Nanobody variants against a Labilibaculum HTH cro/C1-type domain-containing protein

Target, an HTH cro/C1-type domain-containing protein from Labilibaculum: MQKKFNINDRLGNLKAKEGAALRKAIALMMGRTREHVSRILNAPEGSSKDFPSEVIIRLADFFECNPEDLYNTPPRPINKKELFNVEHD

Starting nanobody, numbered sequentially along the chain: EVQLVESGGGLVQAGGSLRLFCAASGFNVSDYPTAWLRQAPGKRREWVALILESGKTFYADSVKDRFTISRDNAKNTVSLQMNSLKPEDTAIYFCARDSDDGWPLWGQGTQVTVSS

A model of the two together, with the target as the first chain:
Amino acid sequence: MQKKFNINDRLGNLKAKEGAALRKAIALMMGRTREHVSRILNAPEGSSKDFPSEVIIRLADFFECNPEDLYNTPPRPINKKELFNVEHD
Amino acid sequence: EVQLVESGGGLVQAGGSLRLFCAASGFNVSDYPTAWLRQAPGKRREWVALILESGKTFYADSVKDRFTISRDNAKNTVSLQMNSLKPEDTAIYFCARDSDDGWPLWGQGTQVTVSS
Repeated sequence: MQKKFNINDRLGNLKAKEGAALRKAIALMMGRTREHVSRILNAPEGSSKDFPSEVIIRLADFFECNPEDLYNTPPRPINKKELFNVEHD
Repeated sequence: EVQLVESGGGLVQAGGSLRLFCAASGFNVSDYPTAWLRQAPGKRREWVALILESGKTFYADSVKDRFTISRDNAKNTVSLQMNSLKPEDTAIYFCARDSDDGWPLWGQGTQVTVSS
């Protein structure tokens, strides 16, 4: 079964120290355990498990890609306000 | 034993600046990622800033370009420079480290109050 995210593959392509550091960072950003983060990273396609949008945006910035590129089946398009968290009138 | 102690909080007017410190004991700050989080009354704790072992930093959008996280290995501290403070920055600020048992370790926190 296809995974929901390709983030685990991207982390695995980093040097081991940097990959481990980024897994810890995700857990700290979420206020969750590394095990909790791992369960989301390994979620199958169709799962309701997800990361907060801020975490997705930061990972996308890190991997120099669009937020939707972190999903194997891209979600609905993210508009500019959601992507950059910019306040508009 | 592993401890984190936050300090440097206080009352400041909007537009002002404040520097928080996170003093670590029982481990070296350079060996672990460290985050600042904050919790306003009646709200969930939210992430503010992060510094990795490599020195790479990340910020929540709400504080980007106003806050700077840094690390002083000689003093074994992580600090948060907060500029252009707003009333919505009012919170208890915690520093946190990833734990070997999987749950984040954090201190008692330091209060920051920004008056309008």

Every structure and binding outcome described here is computed, not measured.

1. L50F in CDR2 with A96K in CDR3 gives a predicted loss against the starting design, which remains the incumbent. Binder Leu50 originally rests against target Ala25, and binder Ala96 grazes target Leu28. The variant has no reliable pose, so crowding or misplaced charge at this nonpolar helix face is only an inference.

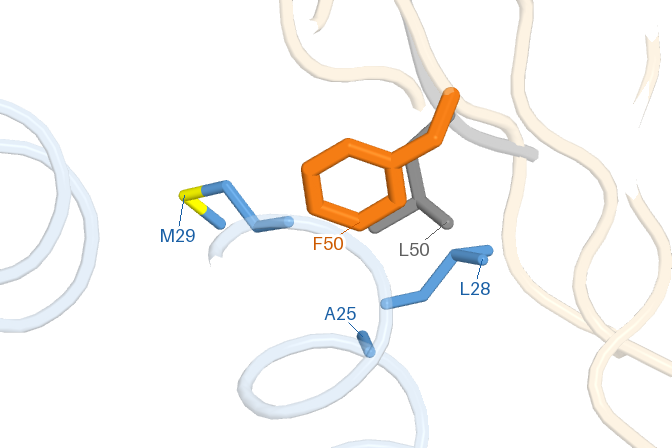
L50F beside target Ala25, Leu28 and Met29, with the old side chain gray, the new one orange and target residues blue. Each close-up shows one of several predicted models, with close polar atoms joined by dashes; some don't hold up in repeat predictions, and the text doesn't count them.

2. Y59G in CDR2 with D100K in CDR3 underperforms in silico. In the incumbent, Tyr59 forms a backbone hydrogen bond with target Arg58, and Asp100 lies near target Arg34. Glycine may loosen the backbone and lysine may repel Arg34, but the variant cannot be placed confidently.

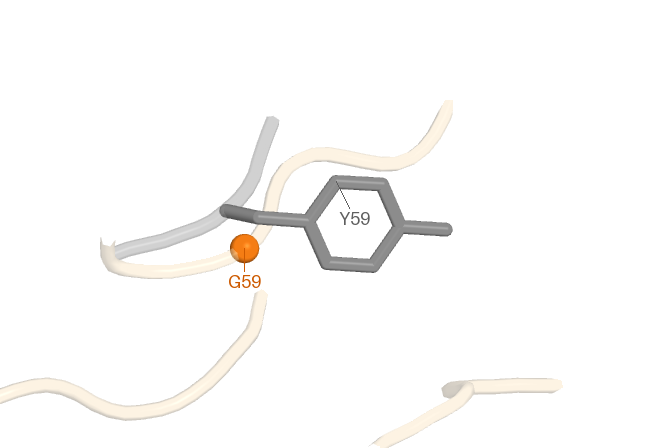
Y59G, with no target residue close enough to be drawn.

3. The variant carrying L50K and the CDR3 change R97V is a poorer predicted binder. It replaces the leucine against target Ala25 and an arginine that skims target Leu28. A charged lysine plausibly suits this nonpolar surface badly, although no dependable pose emerges.

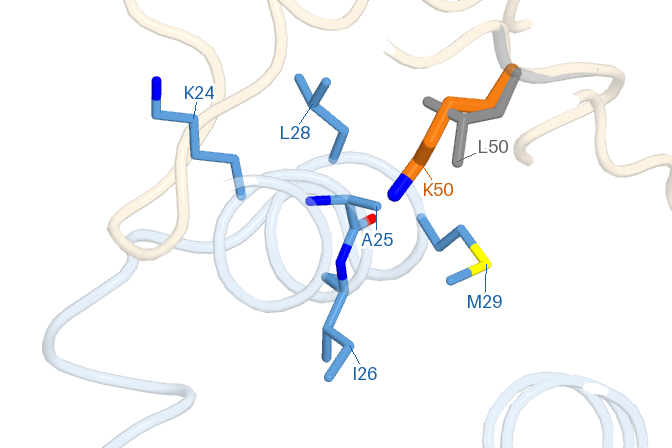
L50K laid onto the incumbent's pose, near target Lys24, Ala25, Leu28 and Met29.

4. R97G and W103Y, both in CDR3, leave predicted binding about the same and are not kept. Binder Gly97 grazes target Leu28 as the arginine does, and binder Tyr103 takes over the tryptophan's contact with target Thr33. Neither original side chain appears essential.

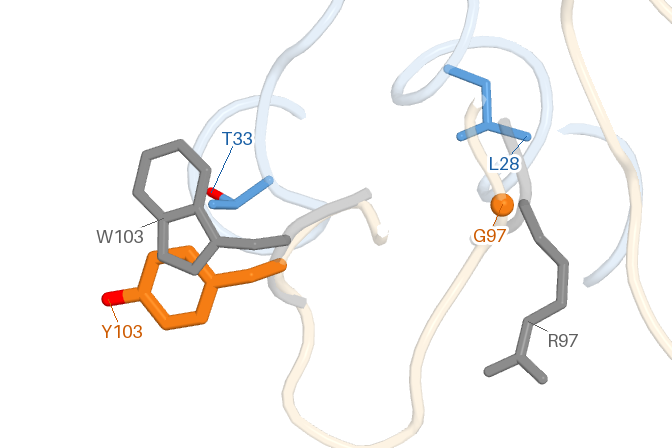
W103Y and R97G with target Leu28 and Thr33.

5. F58W in CDR2 with W103S produces a large predicted gain, and this variant becomes the incumbent. Binder Phe58 has no stable contact, whereas Trp58 lies against target Leu22, Met29, Arg58 and Phe62. Binder Ser103 largely releases target Thr33, and binder Asp100 gains a backbone hydrogen bond with target Arg34. The larger indole plausibly helps by spanning a mostly hydrophobic patch, but the two changes are not separated.

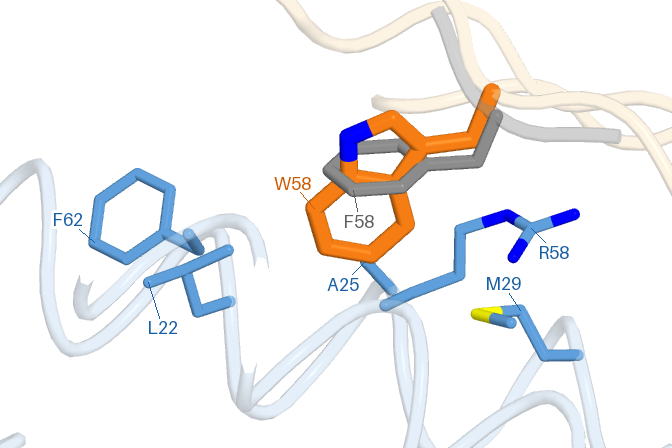
F58W among target Leu22, Ala25, Met29, Arg58 and Phe62.

6. With A35W in CDR1 and E53Q in CDR2, the nanobody is predicted to bind far worse. Binder Ala35 only brushes target Leu28, while Trp35 presses on target Ala21, Lys24, Ala25 and Leu28. Binder position 53 moves from the edge of target Ala21 and Lys24 to Glu18. The pose shifts, taking binder Pro33 off target Lys24 and Leu28, which suggests that added bulk displaces the existing fit.

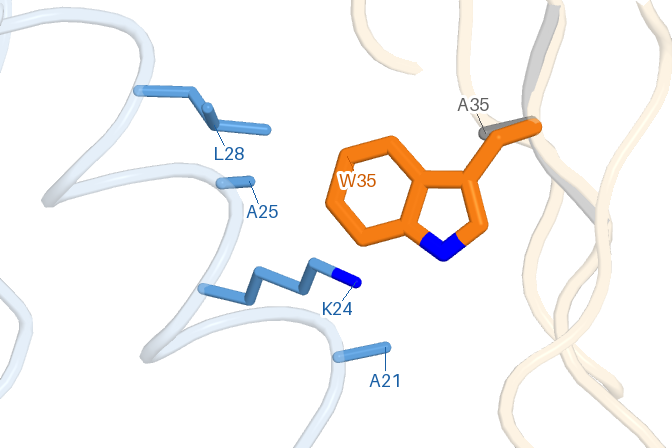
A35W with target Ala21, Lys24, Ala25 and Leu28, the old binder laid onto the new pose.

7. S99T and G102P in CDR3 bring a large predicted loss. Binder Ser99 and Gly102 both form backbone hydrogen bonds with target Arg34. The variant adopts a different pose, with its Thr99 at target Lys17 and Lys24 and its Pro102 out of steady contact. Proline is rigid and lacks an amide hydrogen, so it may prevent the original backbone pairing.

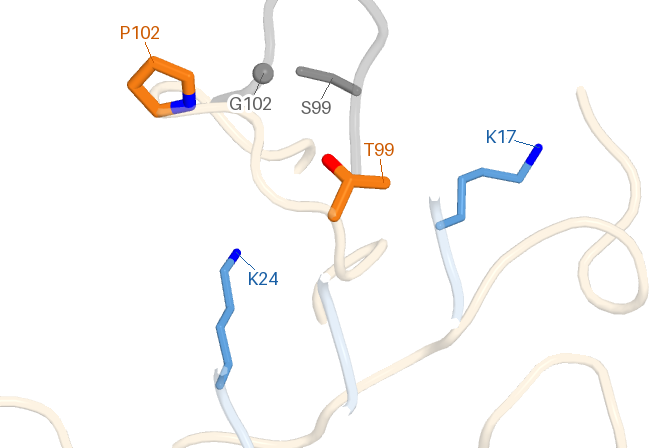
S99T and G102P with target Lys17 and Lys24, the old binder laid onto the new pose.

8. A35V with R97W underperforms heavily in silico. Both original residues lightly touch target Leu28; binder Val35 now sits firmly against it, while Trp97 finds no lasting partner. The pose shifts, separating binder Leu50 from target Leu28 and binder Asp98 and Gly102 from target Arg34. New contacts with target Ala21 and Phe62 apparently do not compensate.

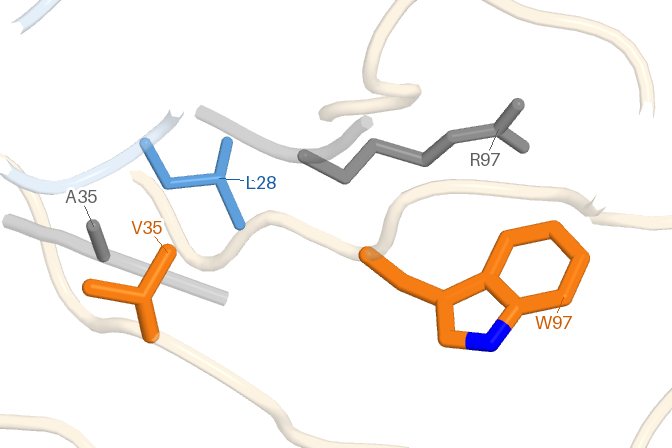
A35V and R97W with target Leu28.

9. T34W in CDR1 with Y59D makes a much poorer predicted binder. Binder Trp34 loses the threonine's marginal contact with target Leu28, and binder Leu50 also leaves that residue. Binder Asp59 keeps the backbone hydrogen bond with target Arg58 but forms no salt bridge. These modest differences do not explain so large a loss.

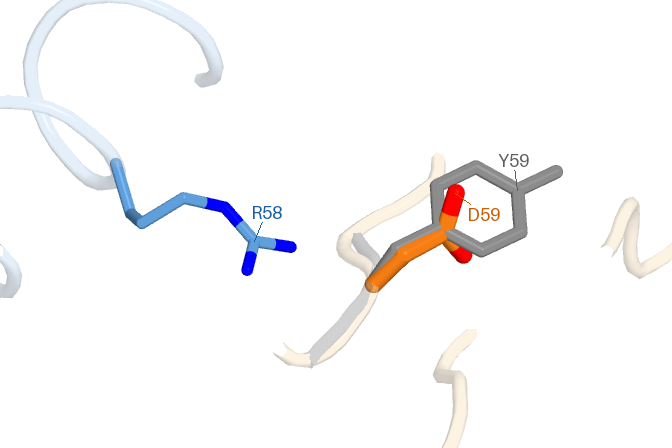
Y59D with target Arg58, the old binder laid onto the new pose.

10. L50I with Y59K is predicted to bind worse. Binder position 50 trades target Ala25 and Leu28 for Ala21, and binder Lys59 loses the backbone hydrogen bond with target Arg58. Binder Trp47 also comes off Arg58. Isoleucine's earlier branching may fit poorly, and lysine brings a positive charge near the arginine.

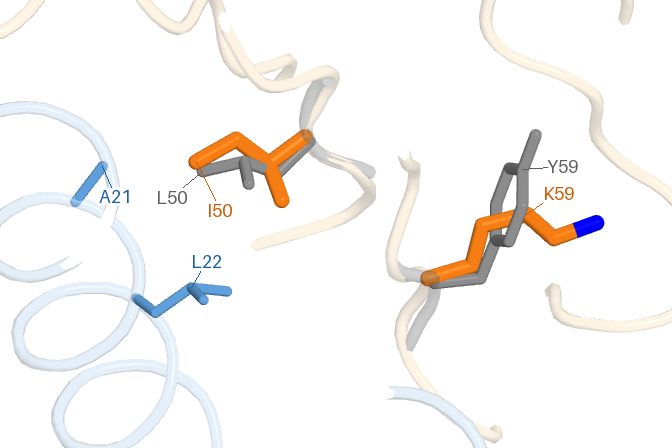
L50I and Y59K with target Ala21 and Leu22, the old binder laid onto the new pose.

11. Pairing L50F with the CDR3 change D98T results in a large predicted loss. The incumbent's Leu50 contacts target Ala25 and Leu28, and its Asp98 lies against target Lys24 and forms a salt bridge with Arg34. Neutral threonine cannot supply that bridge, but without a trustworthy pose the cause remains open.

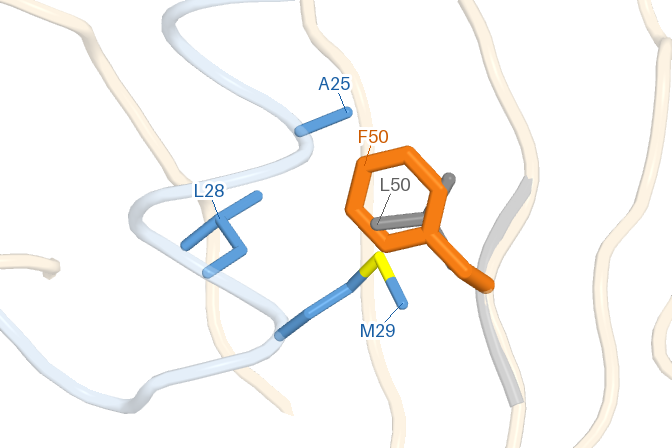
L50F laid onto the incumbent's pose, beside target Ala25, Leu28 and Met29.

12. The W58Y and Y59R variant is predicted to bind much worse. Of the tryptophan's partners, binder Tyr58 retains only a faint touch on target Arg58, while binder Arg59 preserves its backbone hydrogen bond. Binder Leu50 and Pro104 lose target Leu28 and Gly31, respectively. The smaller, more polar ring probably covers the hydrophobic patch less well.

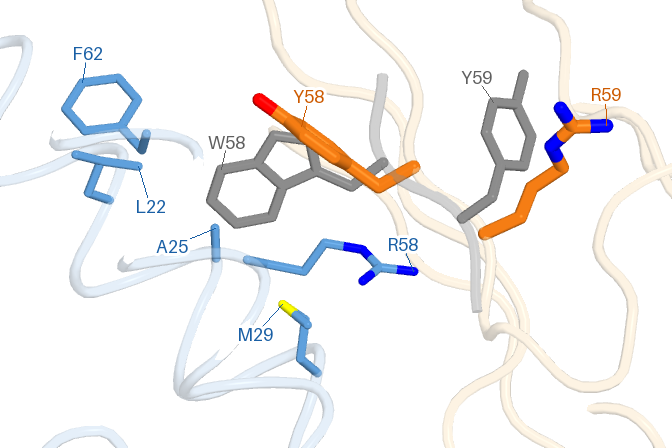
W58Y and Y59R with target Leu22, Met29, Arg58 and Phe62.

13. V29I in CDR1, W58F and S99R together underperform in silico. Binder position 29 has no stable contact before or after, and binder Arg99 keeps the backbone hydrogen bond with target Arg34. Binder Phe58 gives up the tryptophan's contacts, and binder Pro104 leaves target Gly31. This again fits a preference for tryptophan, without isolating it.

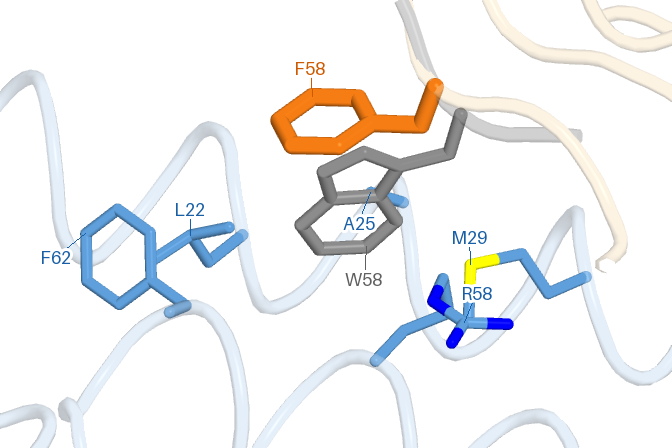
W58F with target Leu22, Met29, Arg58 and Phe62.

14. P33I in CDR1, with L52F and K56R in CDR2, outperforms variant 5 in silico and replaces it as the incumbent. Binder Ile33 adds target Ala21 and Ala25 to the proline's contacts with Lys24 and Leu28. Glancing contacts become close ones for binder Phe52, on target Ala21, Leu22 and Ala25, and for binder Arg56, on target Phe62. Fuller coverage of the nonpolar surface may outweigh the packing lost by binder Leu50, Trp58 and Asp98.

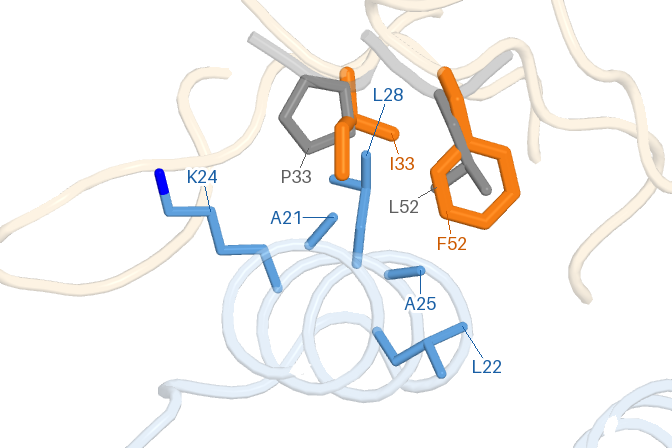
P33I and L52F with target Ala21, Leu22, Lys24, Ala25 and Leu28.

15. I33V, L50F and A96I yield a far poorer predicted binder. Binder Val33 holds only target Ala21, binder Phe50 extends from target Ala25 to Leu28 and Met29, and binder position 96 still just reaches Leu28. The pose shifts, and binder Ser99 and Asp100 lose their hydrogen bonds with target Arg34. The ring may gain its contacts at the expense of CDR3.

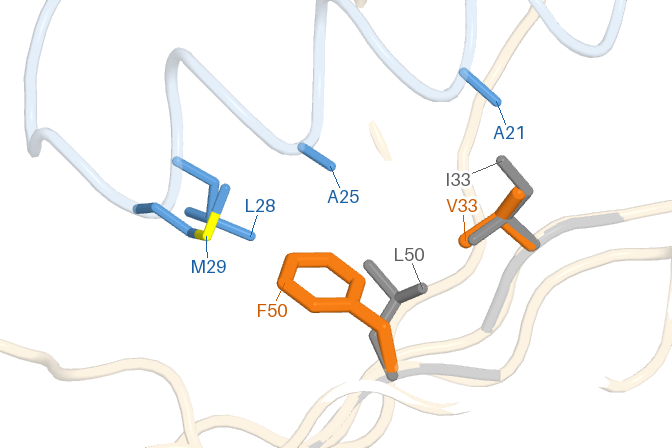
I33V and L50F with target Ala21, Ala25, Leu28 and Met29, the old binder laid onto the new pose.

16. L50W with R56F underperforms by a wide margin in silico. The incumbent's Leu50 rests on target Ala25 and its Arg56 on target Phe62. The variant's placement is too uncertain to assign contacts, though tryptophan may be too large for position 50.

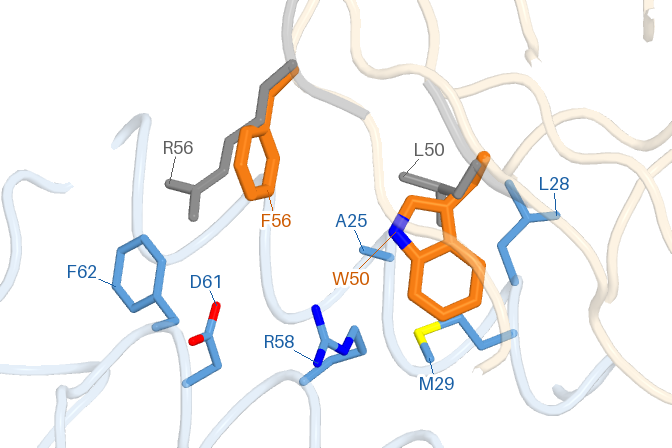
L50W and R56F laid onto the incumbent's pose, near target Ala25, Leu28, Met29, Arg58, Asp61 and Phe62.

17. S99R and P104L in CDR3 give a predicted gain, and both are kept. Binder Arg99 retains the backbone hydrogen bond with target Arg34, and binder Leu104 meets target Leu28, Gly31 and Arg32, as the proline does. Binder Leu50 gains target Met29 and binder Trp58 regains target Phe62, while binder Ile33 loses target Ala25. Since the changed residues keep their partners, the contacts give no clear explanation.

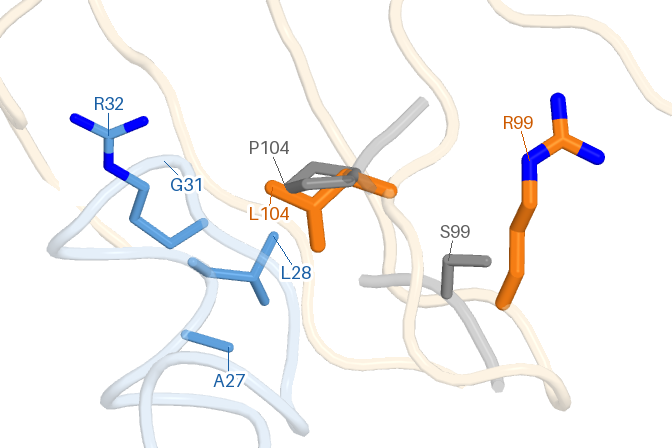
P104L and S99R with target Ala27, Leu28, Gly31 and Arg32.

Variant 17 is the best design overall, with a confidently modelled interface and far better predicted binding than the start. It carries P33I, L52F, K56R, F58W, S99R, W103S and P104L.

Final sequence: EVQLVESGGGLVQAGGSLRLFCAASGFNVSDYITAWLRQAPGKRREWVALIFESGRTWYADSVKDRFTISRDNAKNTVSLQMNSLKPEDTAIYFCARDRDDGSLLWGQGTQVTVSS

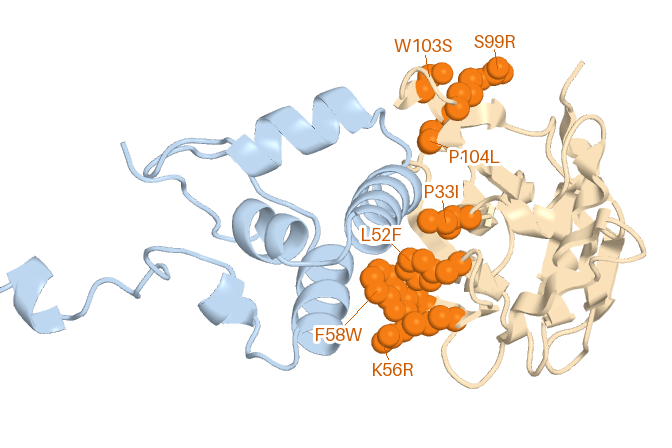
The final complex, with the target pale blue, the binder pale orange and side chains that differ from the start as orange spheres.

The predictions favor a binder that covers the target's nonpolar helical surface at Ala21, Leu22, Ala25, Leu28, Met29 and Phe62. On the binder, this means tryptophan at 58, aromatic rings at 47 and 52, aliphatic side chains at 33, 50 and 104, and a long arginine at 56. Polar anchors flank this core: binder Asp61 pairs with target Arg58, and binder positions 99, 100 and 102 form backbone hydrogen bonds with target Arg34. Binder position 99 accepts serine or arginine, and 103 needs no large ring.

The predictions also favor retaining binder Ala35, Leu50, Tyr59, Asp98 and Gly102, although every replacement comes with other changes, so these preferences are inferred. They argue against bulk at 35, aromatic rings or charge at 50, smaller rings at 58 and proline at 102, and against any extra packing that pulls CDR3 away from target Arg34.